# Reading a nanobody interface through its substitutions

The target is a halobacterial output domain-containing protein from Natrialbaceae, possibly just one domain of it.

Target sequence: MANGGDTADTSIRTATSQAVVEAVATAEGIPPAELCPPEYEPLHDVIDPEALDALFAPRSHGGPRPGGTVTFTYCGYDVTVETDGTVRLE

Starting nanobody sequence: QVQLQESGGGLVQAGGSLRLSCAASGSILSNNAMGWYRQAPGKQREFVAISIGRGIGYAGSVKGRFTISRDNAKNTVYLQMNSLEPEDTAVYYCNVFKSSRDYWGQGTQVTVSA

Predicted starting complex, target first:
Amino acid sequence: MANGGDTADTSIRTATSQAVVEAVATAEGIPPAELCPPEYEPLHDVIDPEALDALFAPRSHGGPRPGGTVTFTYCGYDVTVETDGTVRLE
Amino acid sequence: QVQLQESGGGLVQAGGSLRLSCAASGSILSNNAMGWYRQAPGKQREFVAISIGRGIGYAGSVKGRFTISRDNAKNTVYLQMNSLEPEDTAVYYCNVFKSSRDYWGQGTQVTVSA
């Protein structure tokens, strides 16, 4: 569990929103920092990154994630966030 | 800050359809998440569907049967529920995620009879 007395967070995870940006940047062949306006729309114009991260965040008592997928178009890619938080581009 | 009003629940036979609506009052941006959760007696509240900006998501158990849609001009989200099954019986809650907070409606009962 990541809560309570945690002197080191050994469960370091890329937030779902960051994983989306990294996946698109990789597909574009650029560093994530270059995936920015005006050439690319920022993620927050497409979706609320905090809402996306909250939806896929691990539950505090080890409960399973909601069991759903999210899809959207971002920077010309069809993005799917799978139930386990994995990002897939098409 | 944000108040939510669900409507459209009721009693329907298995195989039937219902359309839920949820109107939000207050300032809602188009990329704020609006969605639906449900809670059956004795179970935890579970995710059903979400409209998150231009993104759409569904729980696996409802994908293909339920369709979420959104009218940003009216701050309203809809859930079209087709091919309803008795296991869909629950109180359905509208949810908005804004400014790191969840806002919830009062819920609307959906009952699917065999």
């Amino acid at each position: 569990m990541a809560n309570g007395g945690d002197t080191a967070d050994t469960s370091i995870r890329t937030a779902t929103s960051q994983a989306v940006v990294e996946a698109v940047a990789t597909a574009e062949g650029i560093p994530p920092a270059e995936l920015c306006p005006p050439e690319y729309e920022p993620l927050h114009d497409v979706i609320d990154p905090e809402a996306l991260d909250a939806l896929f965040a691990p539950r505090s008592h080890g409960g399973p994630r909601p069991g759903g997928t999210v899809t959207f178009t971002y920077c010309g890619y069809d993005v799917t966030v799978e139930t386990d938080g994995t990002v897939r581009l098409e | 800050q944000v108040q939510l009003q669900e409507s459209g629940g009721g009693l329907v036979q298995a195989g039937g359809s219902l359309r839920l609506s949820c109107a939000a009052s207050g300032s809602i941006l188009s990329n704020n998440a609006m969605g639906w959760y449900r809670q059956a007696p004795g179970k935890q509240r579970e995710f059903v569907a979400i409209s998150i900006g231009r993104g759409i998501g569904y729980a696996g158990s409802v994908k293909g049967r339920f369709t979420i849609s959104r009218d940003n001009a009216k701050n309203t989200v809809y859930l079209q529920m087709n091919s309803l099954e008795p296991e869909d019986t629950a109180v359905y809650y509208c949810n908005v995620f804004k400014s790191s907070r969840d806002y919830w409606g009062q819920g609307t009962q959906v009952t699917v009879s065999a």

The site spans a helical stretch of the target around Ala51, a loop from Arg59 to Gly68, and a strand from Thr69 to Thr73. The nanobody's CDR2 runs along that strand, while CDR3 meets the helix. Every structure and binding effect here is a model prediction, not an experimental finding.

Residues are numbered sequentially along each chain, without an antibody numbering scheme, and belong to the nanobody unless marked as the target's. Each trial is compared with the parent sequence, the best design up to that point.

Trial 1. Problem: What does p.Ile56Val/p.Gly57Arg/p.Phe97Tyr do across CDR2 and CDR3? Solution: The variant is predicted to bind far worse, and the parent sequence stays. In the parent, Ile56 makes a backbone hydrogen bond with target Thr71, Gly57 grazes the strand, and Phe97 rests on target Glu50, Ala51 and Ala54. The variant has no reliable pose, so the cause is unresolved.

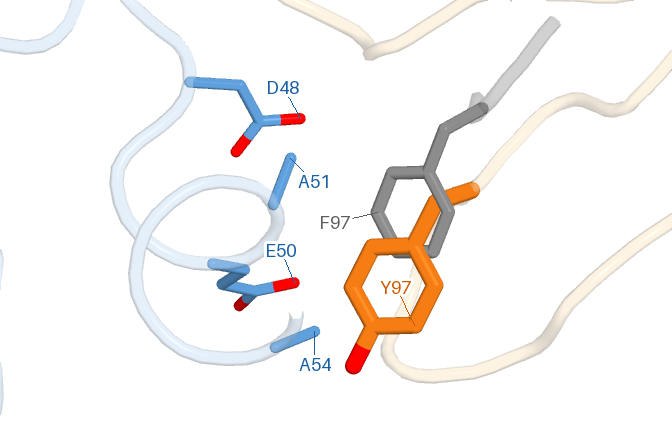
p.Phe97Tyr beside target Glu50, Ala51 and Ala54, with the old side chain gray, the new one orange and target residues blue. Here and below, any dashes link polar atoms that lie close in one sampled model; a bond that most other predictions lack is treated as absent in the text.

Trial 2. Problem: How does p.Ala59His fare in CDR2? Solution: It is predicted to be neutral and is not kept. Alanine skims target Gly67 and Gly68, while histidine packs against Gly67, apparently to little advantage.

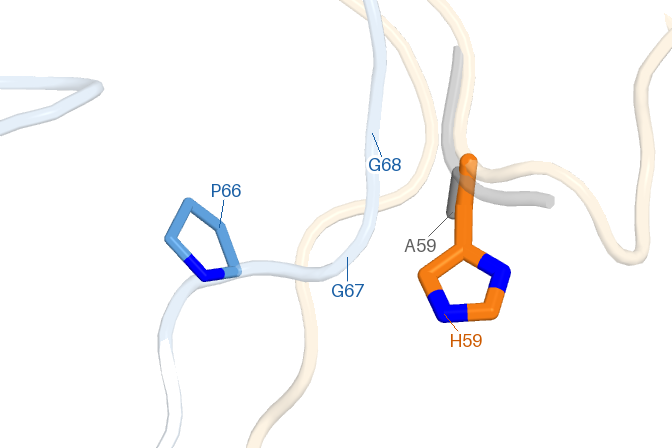
p.Ala59His beside target Pro66, Gly67 and Gly68.

Trial 3. Problem: What follows from p.Gly53Arg/p.Gly57Asp, which replaces two CDR2 glycines? Solution: By the model, this variant is far less likely to bind, and it is dropped. Gly53 lightly touches target Val46 and Ile47, and Gly57 target Thr69 and Val70. Charged side chains may not fit there, but no dependable pose emerges to confirm it.

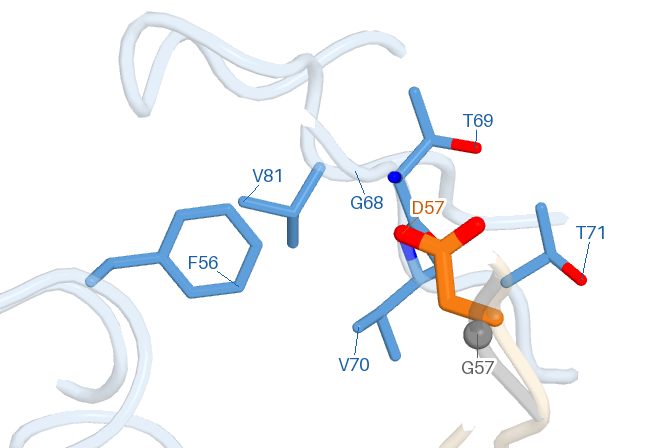
p.Gly57Asp, laid onto the parent's pose, near target Thr69, Val70 and Thr71.

Trial 4. Problem: What is the effect of p.Arg54Asn in CDR2? Solution: It is predicted to bind better and becomes the parent sequence. Arginine's salt bridge with target Glu41 and packing on target Val46 disappear, but the backbone bond to Val46 survives. Asparagine adds a hydrogen bond to the backbone of target Thr73, so a short polar group may suit this spot.

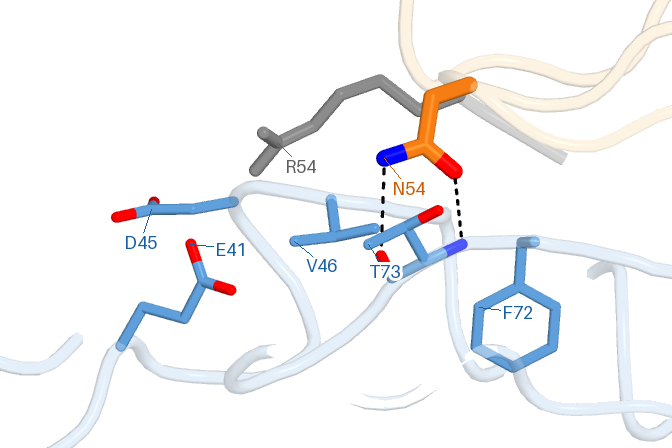
p.Arg54Asn among target Glu41, Val46 and Thr73.

Trial 5. Problem: How does p.Leu29Ser/p.Ala59Thr, in CDR1 and CDR2, compare? Solution: The pair is predicted to be beneficial, and both carry forward. Position 29 has no stable target contact either way. Thr59 brushes target Arg65 as well as Gly68, while Asn31 loses contacts with target Ile47 and Asp48. These changes do not explain the gain.

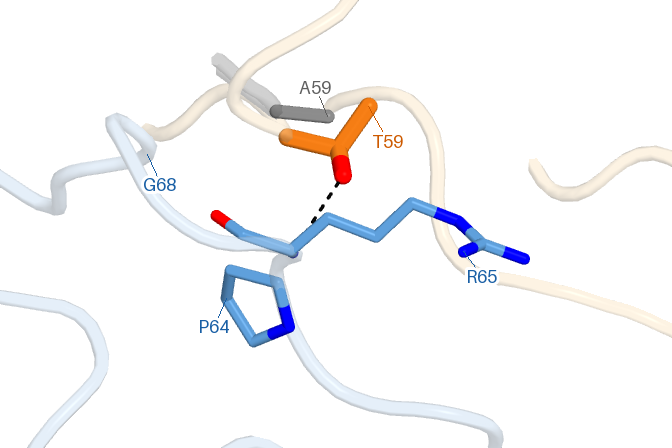
p.Ala59Thr near target Pro64, Arg65 and Gly68.

Trial 6. Problem: What happens with p.Gly53Arg/p.Asp102Glu, in CDR2 and CDR3? Solution: Predicted binding is worse, so neither is kept. Arg53 packs against target Val46 and Ile47 and bonds to the backbone of target His44. However, Ile52 trades target Leu52 for Asp48, and Asn54 loses its bond to target Thr73, suggesting a displaced CDR2. Glu102 keeps aspartate's hydrogen bond to target His61 but not its packing.

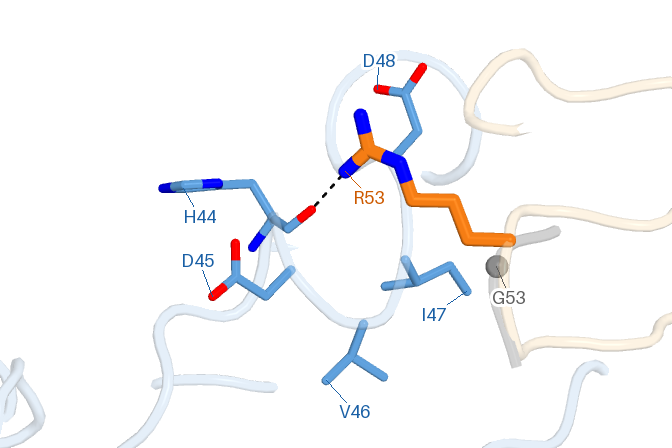
p.Gly53Arg beside target His44, Val46 and Ile47.

Trial 7. Problem: How does CDR2 respond to p.Asn54Arg/p.Tyr58Leu/p.Thr59Ala? Solution: The variant is predicted to bind worse and is set aside. Arg54 regains the salt bridge with target Glu41 but gives up the bond to target Thr73. Leu58 preserves the backbone bond with target Thr69, and Ala59 no longer brushes target Arg65. Their separate effects cannot be told apart.

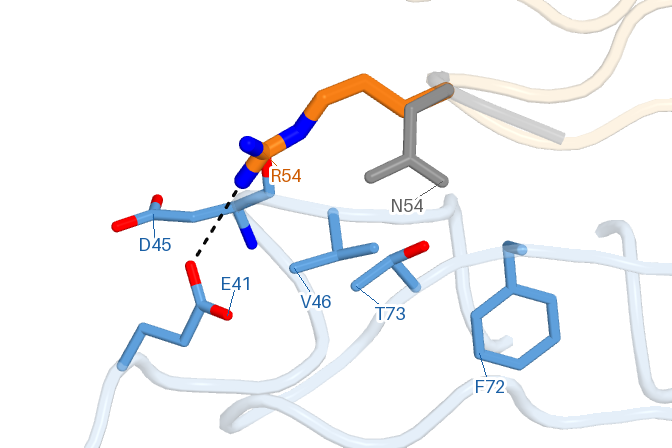
p.Asn54Arg among target Glu41, Asp45, Val46 and Thr73.

Trial 8. Problem: What about p.Tyr58Asn alone in CDR2? Solution: It is predicted to be deleterious, and tyrosine stays. Both residues make the same backbone bond with target Thr69, so the contacts leave the loss unexplained. The aromatic ring may support the nanobody's own structure.

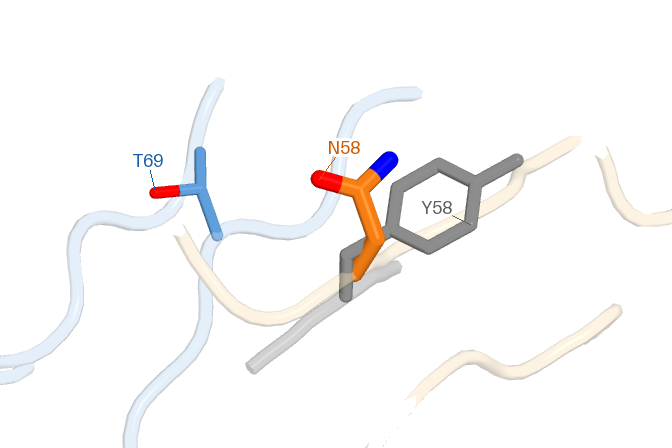
p.Tyr58Asn beside target Thr69.

Trial 9. Problem: What does p.Gly53Val do in CDR2? Solution: The model makes binding far less likely, and glycine stays. Valine packs against target Val46 and Ile47, but again Ile52 loses target Leu52 and Asn54 loses target Thr73. Since this also happens with arginine, the loop probably needs glycine's small size or backbone freedom.

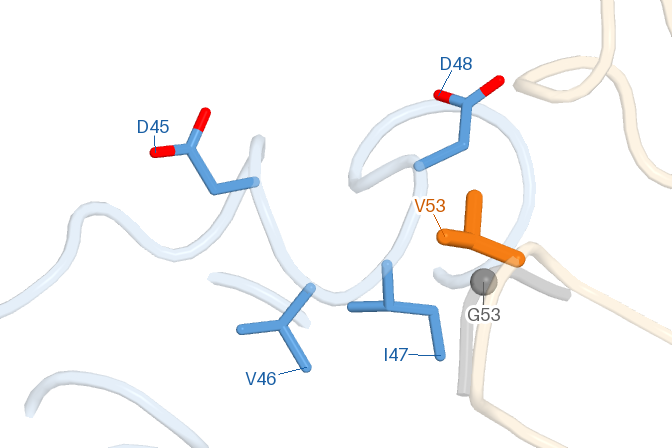
p.Gly53Val beside target Val46 and Ile47.

Trial 10. Problem: How does p.Ile50Leu/p.Gly53Arg/p.Phe97Asn fare across CDR2 and CDR3? Solution: It is predicted to bind far worse and is discarded. The substitutions alter Ile50, which packs against target Leu55, along with the loop glycine and the ring on the target helix. With no trustworthy pose, none can be singled out.

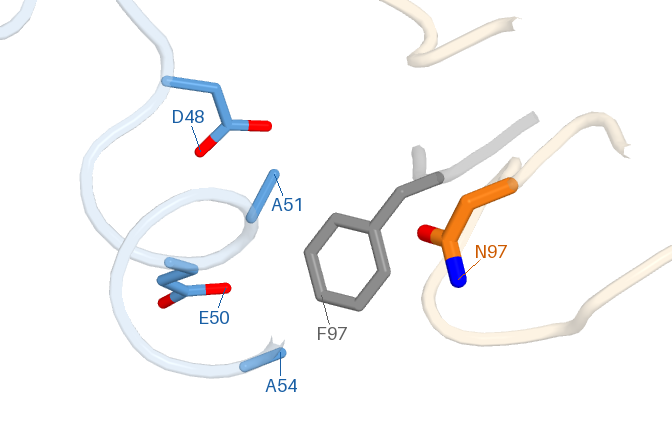
p.Phe97Asn near target Glu50, Ala51 and Ala54.

Trial 11. Problem: What comes of p.Asn31Tyr/p.Ile56Gln/p.Asp102Glu, one in each CDR? Solution: By the model, this variant is more likely to bind, and it becomes the parent sequence. Tyr31 packs against target Asp48, which asparagine only grazed. Gln56 keeps the backbone bond with target Thr71 and adds further hydrogen bonds to it. Glu102 still bonds to target His61 and gains a salt bridge with target Arg59. Any of these could contribute.

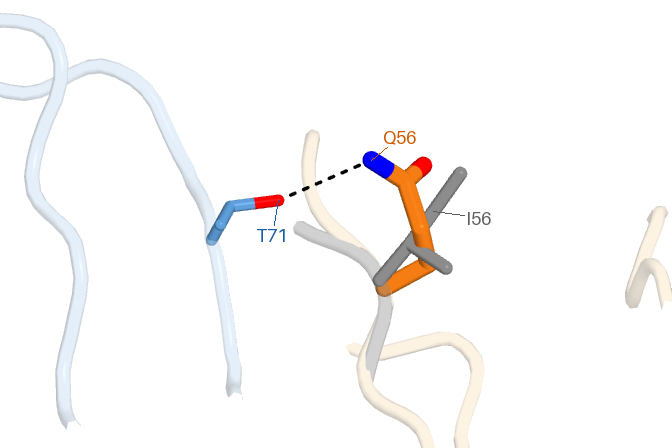
p.Ile56Gln beside target Thr71.

Trial 12. Problem: What is the result of p.Ala33Val/p.Asn54His/p.Gly55Asn in CDR1 and CDR2? Solution: The set is predicted to be strongly deleterious and is not kept. In the parent, Ala33 skims target Ala51, Gly55 skims target Thr71 and Phe72, and Asn54 bonds to target Val46 and Thr73. All three grow, so crowding is plausible, though the pose is too uncertain to tell.

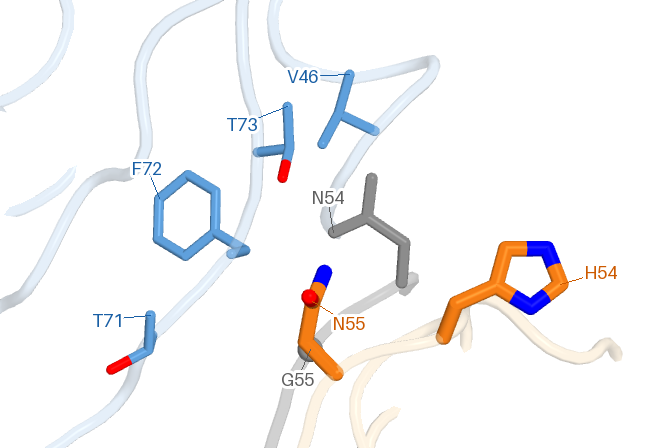
p.Asn54His/p.Gly55Asn near target Val46, Thr71, Phe72 and Thr73.

Trial 13. Problem: How does p.Tyr31Arg compare in CDR1? Solution: Predicted binding is about the same, and tyrosine stays. Arginine only brushes target Asp45 and Asp48, forming no salt bridge. Tyrosine's packing on Asp48 therefore seems dispensable.

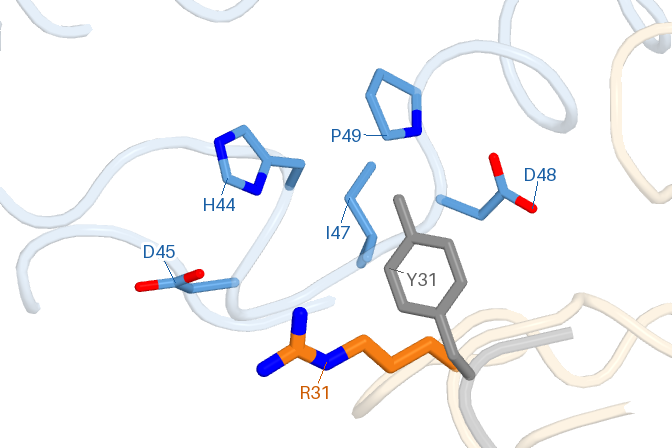
p.Tyr31Arg near target Asp45 and Asp48.

Trial 14. Problem: What does p.Tyr31Asn/p.Asn54Arg do by restoring two starting residues? Solution: It is predicted to be neutral, leaving the parent sequence in place. Asn31 loses the packing on target Asp48. Arg54 exchanges the bond to target Thr73 for contacts with target Glu41, Asp45 and Val46. Asparagine's earlier advantage at 54 may thus depend on the surrounding sequence.

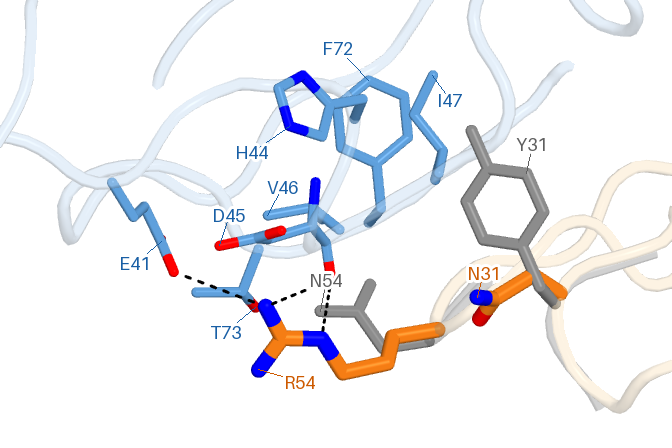
p.Tyr31Asn/p.Asn54Arg near target Glu41, Asp45, Val46 and Thr73.

Trial 15. Problem: What is the effect of p.Thr59Tyr in CDR2? Solution: The variant is predicted to bind worse and is dropped. In this parent, Thr59 hydrogen-bonds to the backbone of target Arg65. Tyrosine instead lies against target Pro66 and Gly67, and framework Tyr37 loses its packing on target His61. The new contacts apparently do not repay those losses.

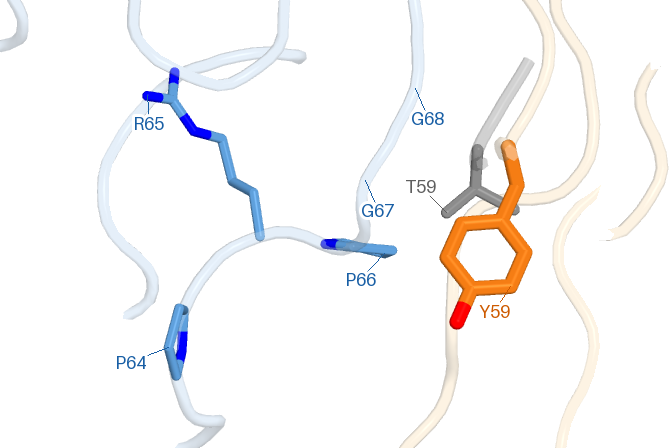
p.Thr59Tyr beside target Arg65, Pro66 and Gly67.

Trial 16. Problem: How does p.Phe97Leu fare in CDR3? Solution: It is less likely to bind, by the model, so phenylalanine stays. The ring covers target Glu50, Ala51 and Ala54, whereas leucine packs only on Ala51. Tyr37 also loses its packing on target His61. Leucine is probably too small for this patch of helix.

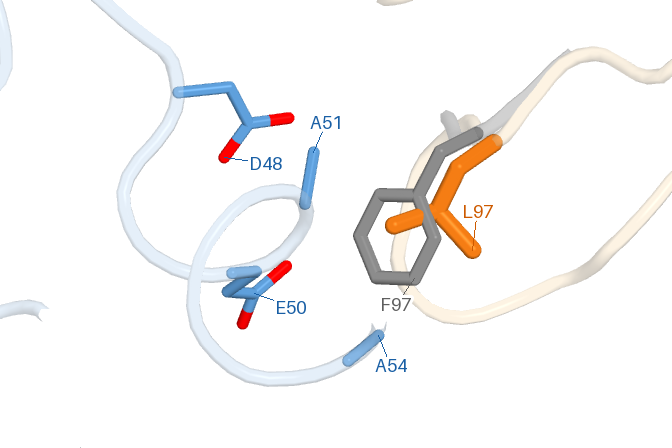
p.Phe97Leu against target Glu50, Ala51 and Ala54.

Trial 17. Problem: What happens with p.Thr59Gln/p.Phe97Trp, in CDR2 and CDR3? Solution: The pair is predicted to be deleterious and is not kept. Tryptophan covers the same helix residues as phenylalanine, and Tyr31 gains contacts with target His44 and Ile47. Gln59, however, loses the bond to target Arg65. That may be the cost, though tryptophan is not tested alone.

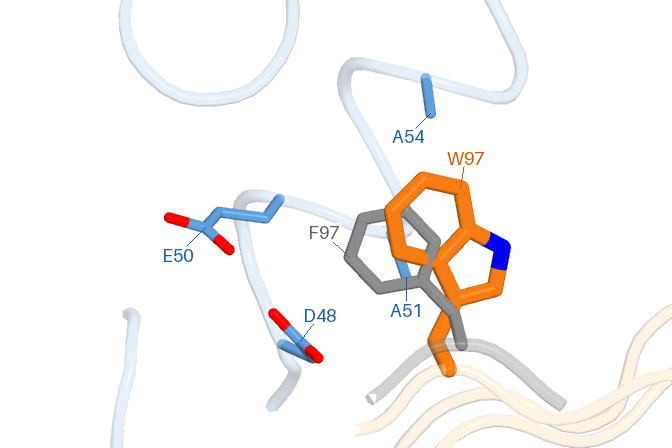
p.Phe97Trp against target Glu50, Ala51 and Ala54.

The best design comes from trial 11 and carries p.Leu29Ser/p.Asn31Tyr/p.Arg54Asn/p.Ile56Gln/p.Ala59Thr/p.Asp102Glu. It is predicted to bind far better than the starting nanobody, with a confidently modelled interface.

Final nanobody sequence: QVQLQESGGGLVQAGGSLRLSCAASGSISSYNAMGWYRQAPGKQREFVAISIGNGQGYTGSVKGRFTISRDNAKNTVYLQMNSLEPEDTAVYYCNVFKSSREYWGQGTQVTVSA

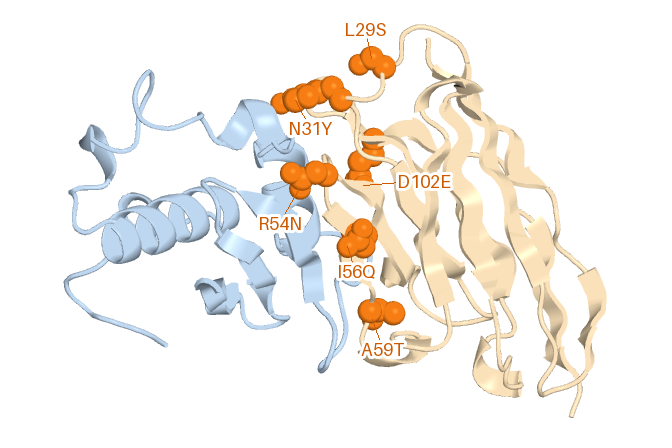
The final complex, with the target pale blue, the nanobody pale orange and side chains that differ from the start as orange spheres.

For this target, the predictions favor a hydrophobic core against the helical stretch: Phe47 and Ile50 on target Leu55, Ile52 on target Ile47, Ala51 and Leu52, and the Phe97 ring over target Ala51 and Ala54. Along the target strand, they favor backbone pairing through Gln56 and Tyr58, with polar side chains at 54 and 56. The target loop is held by the small hydroxyl side chain of Thr59, acidic Glu102 at target Arg59, and framework residues including Tyr37 and Glu46. Position 31 appears tolerant.

The predictions argue against replacing Gly53, shrinking the aromatics at 58 or 97, or putting tyrosine at 59. Gly55 and Gly57 also look safest left alone, though they change only alongside other substitutions. Above all, the model favors keeping CDR2 seated over adding contacts that displace it.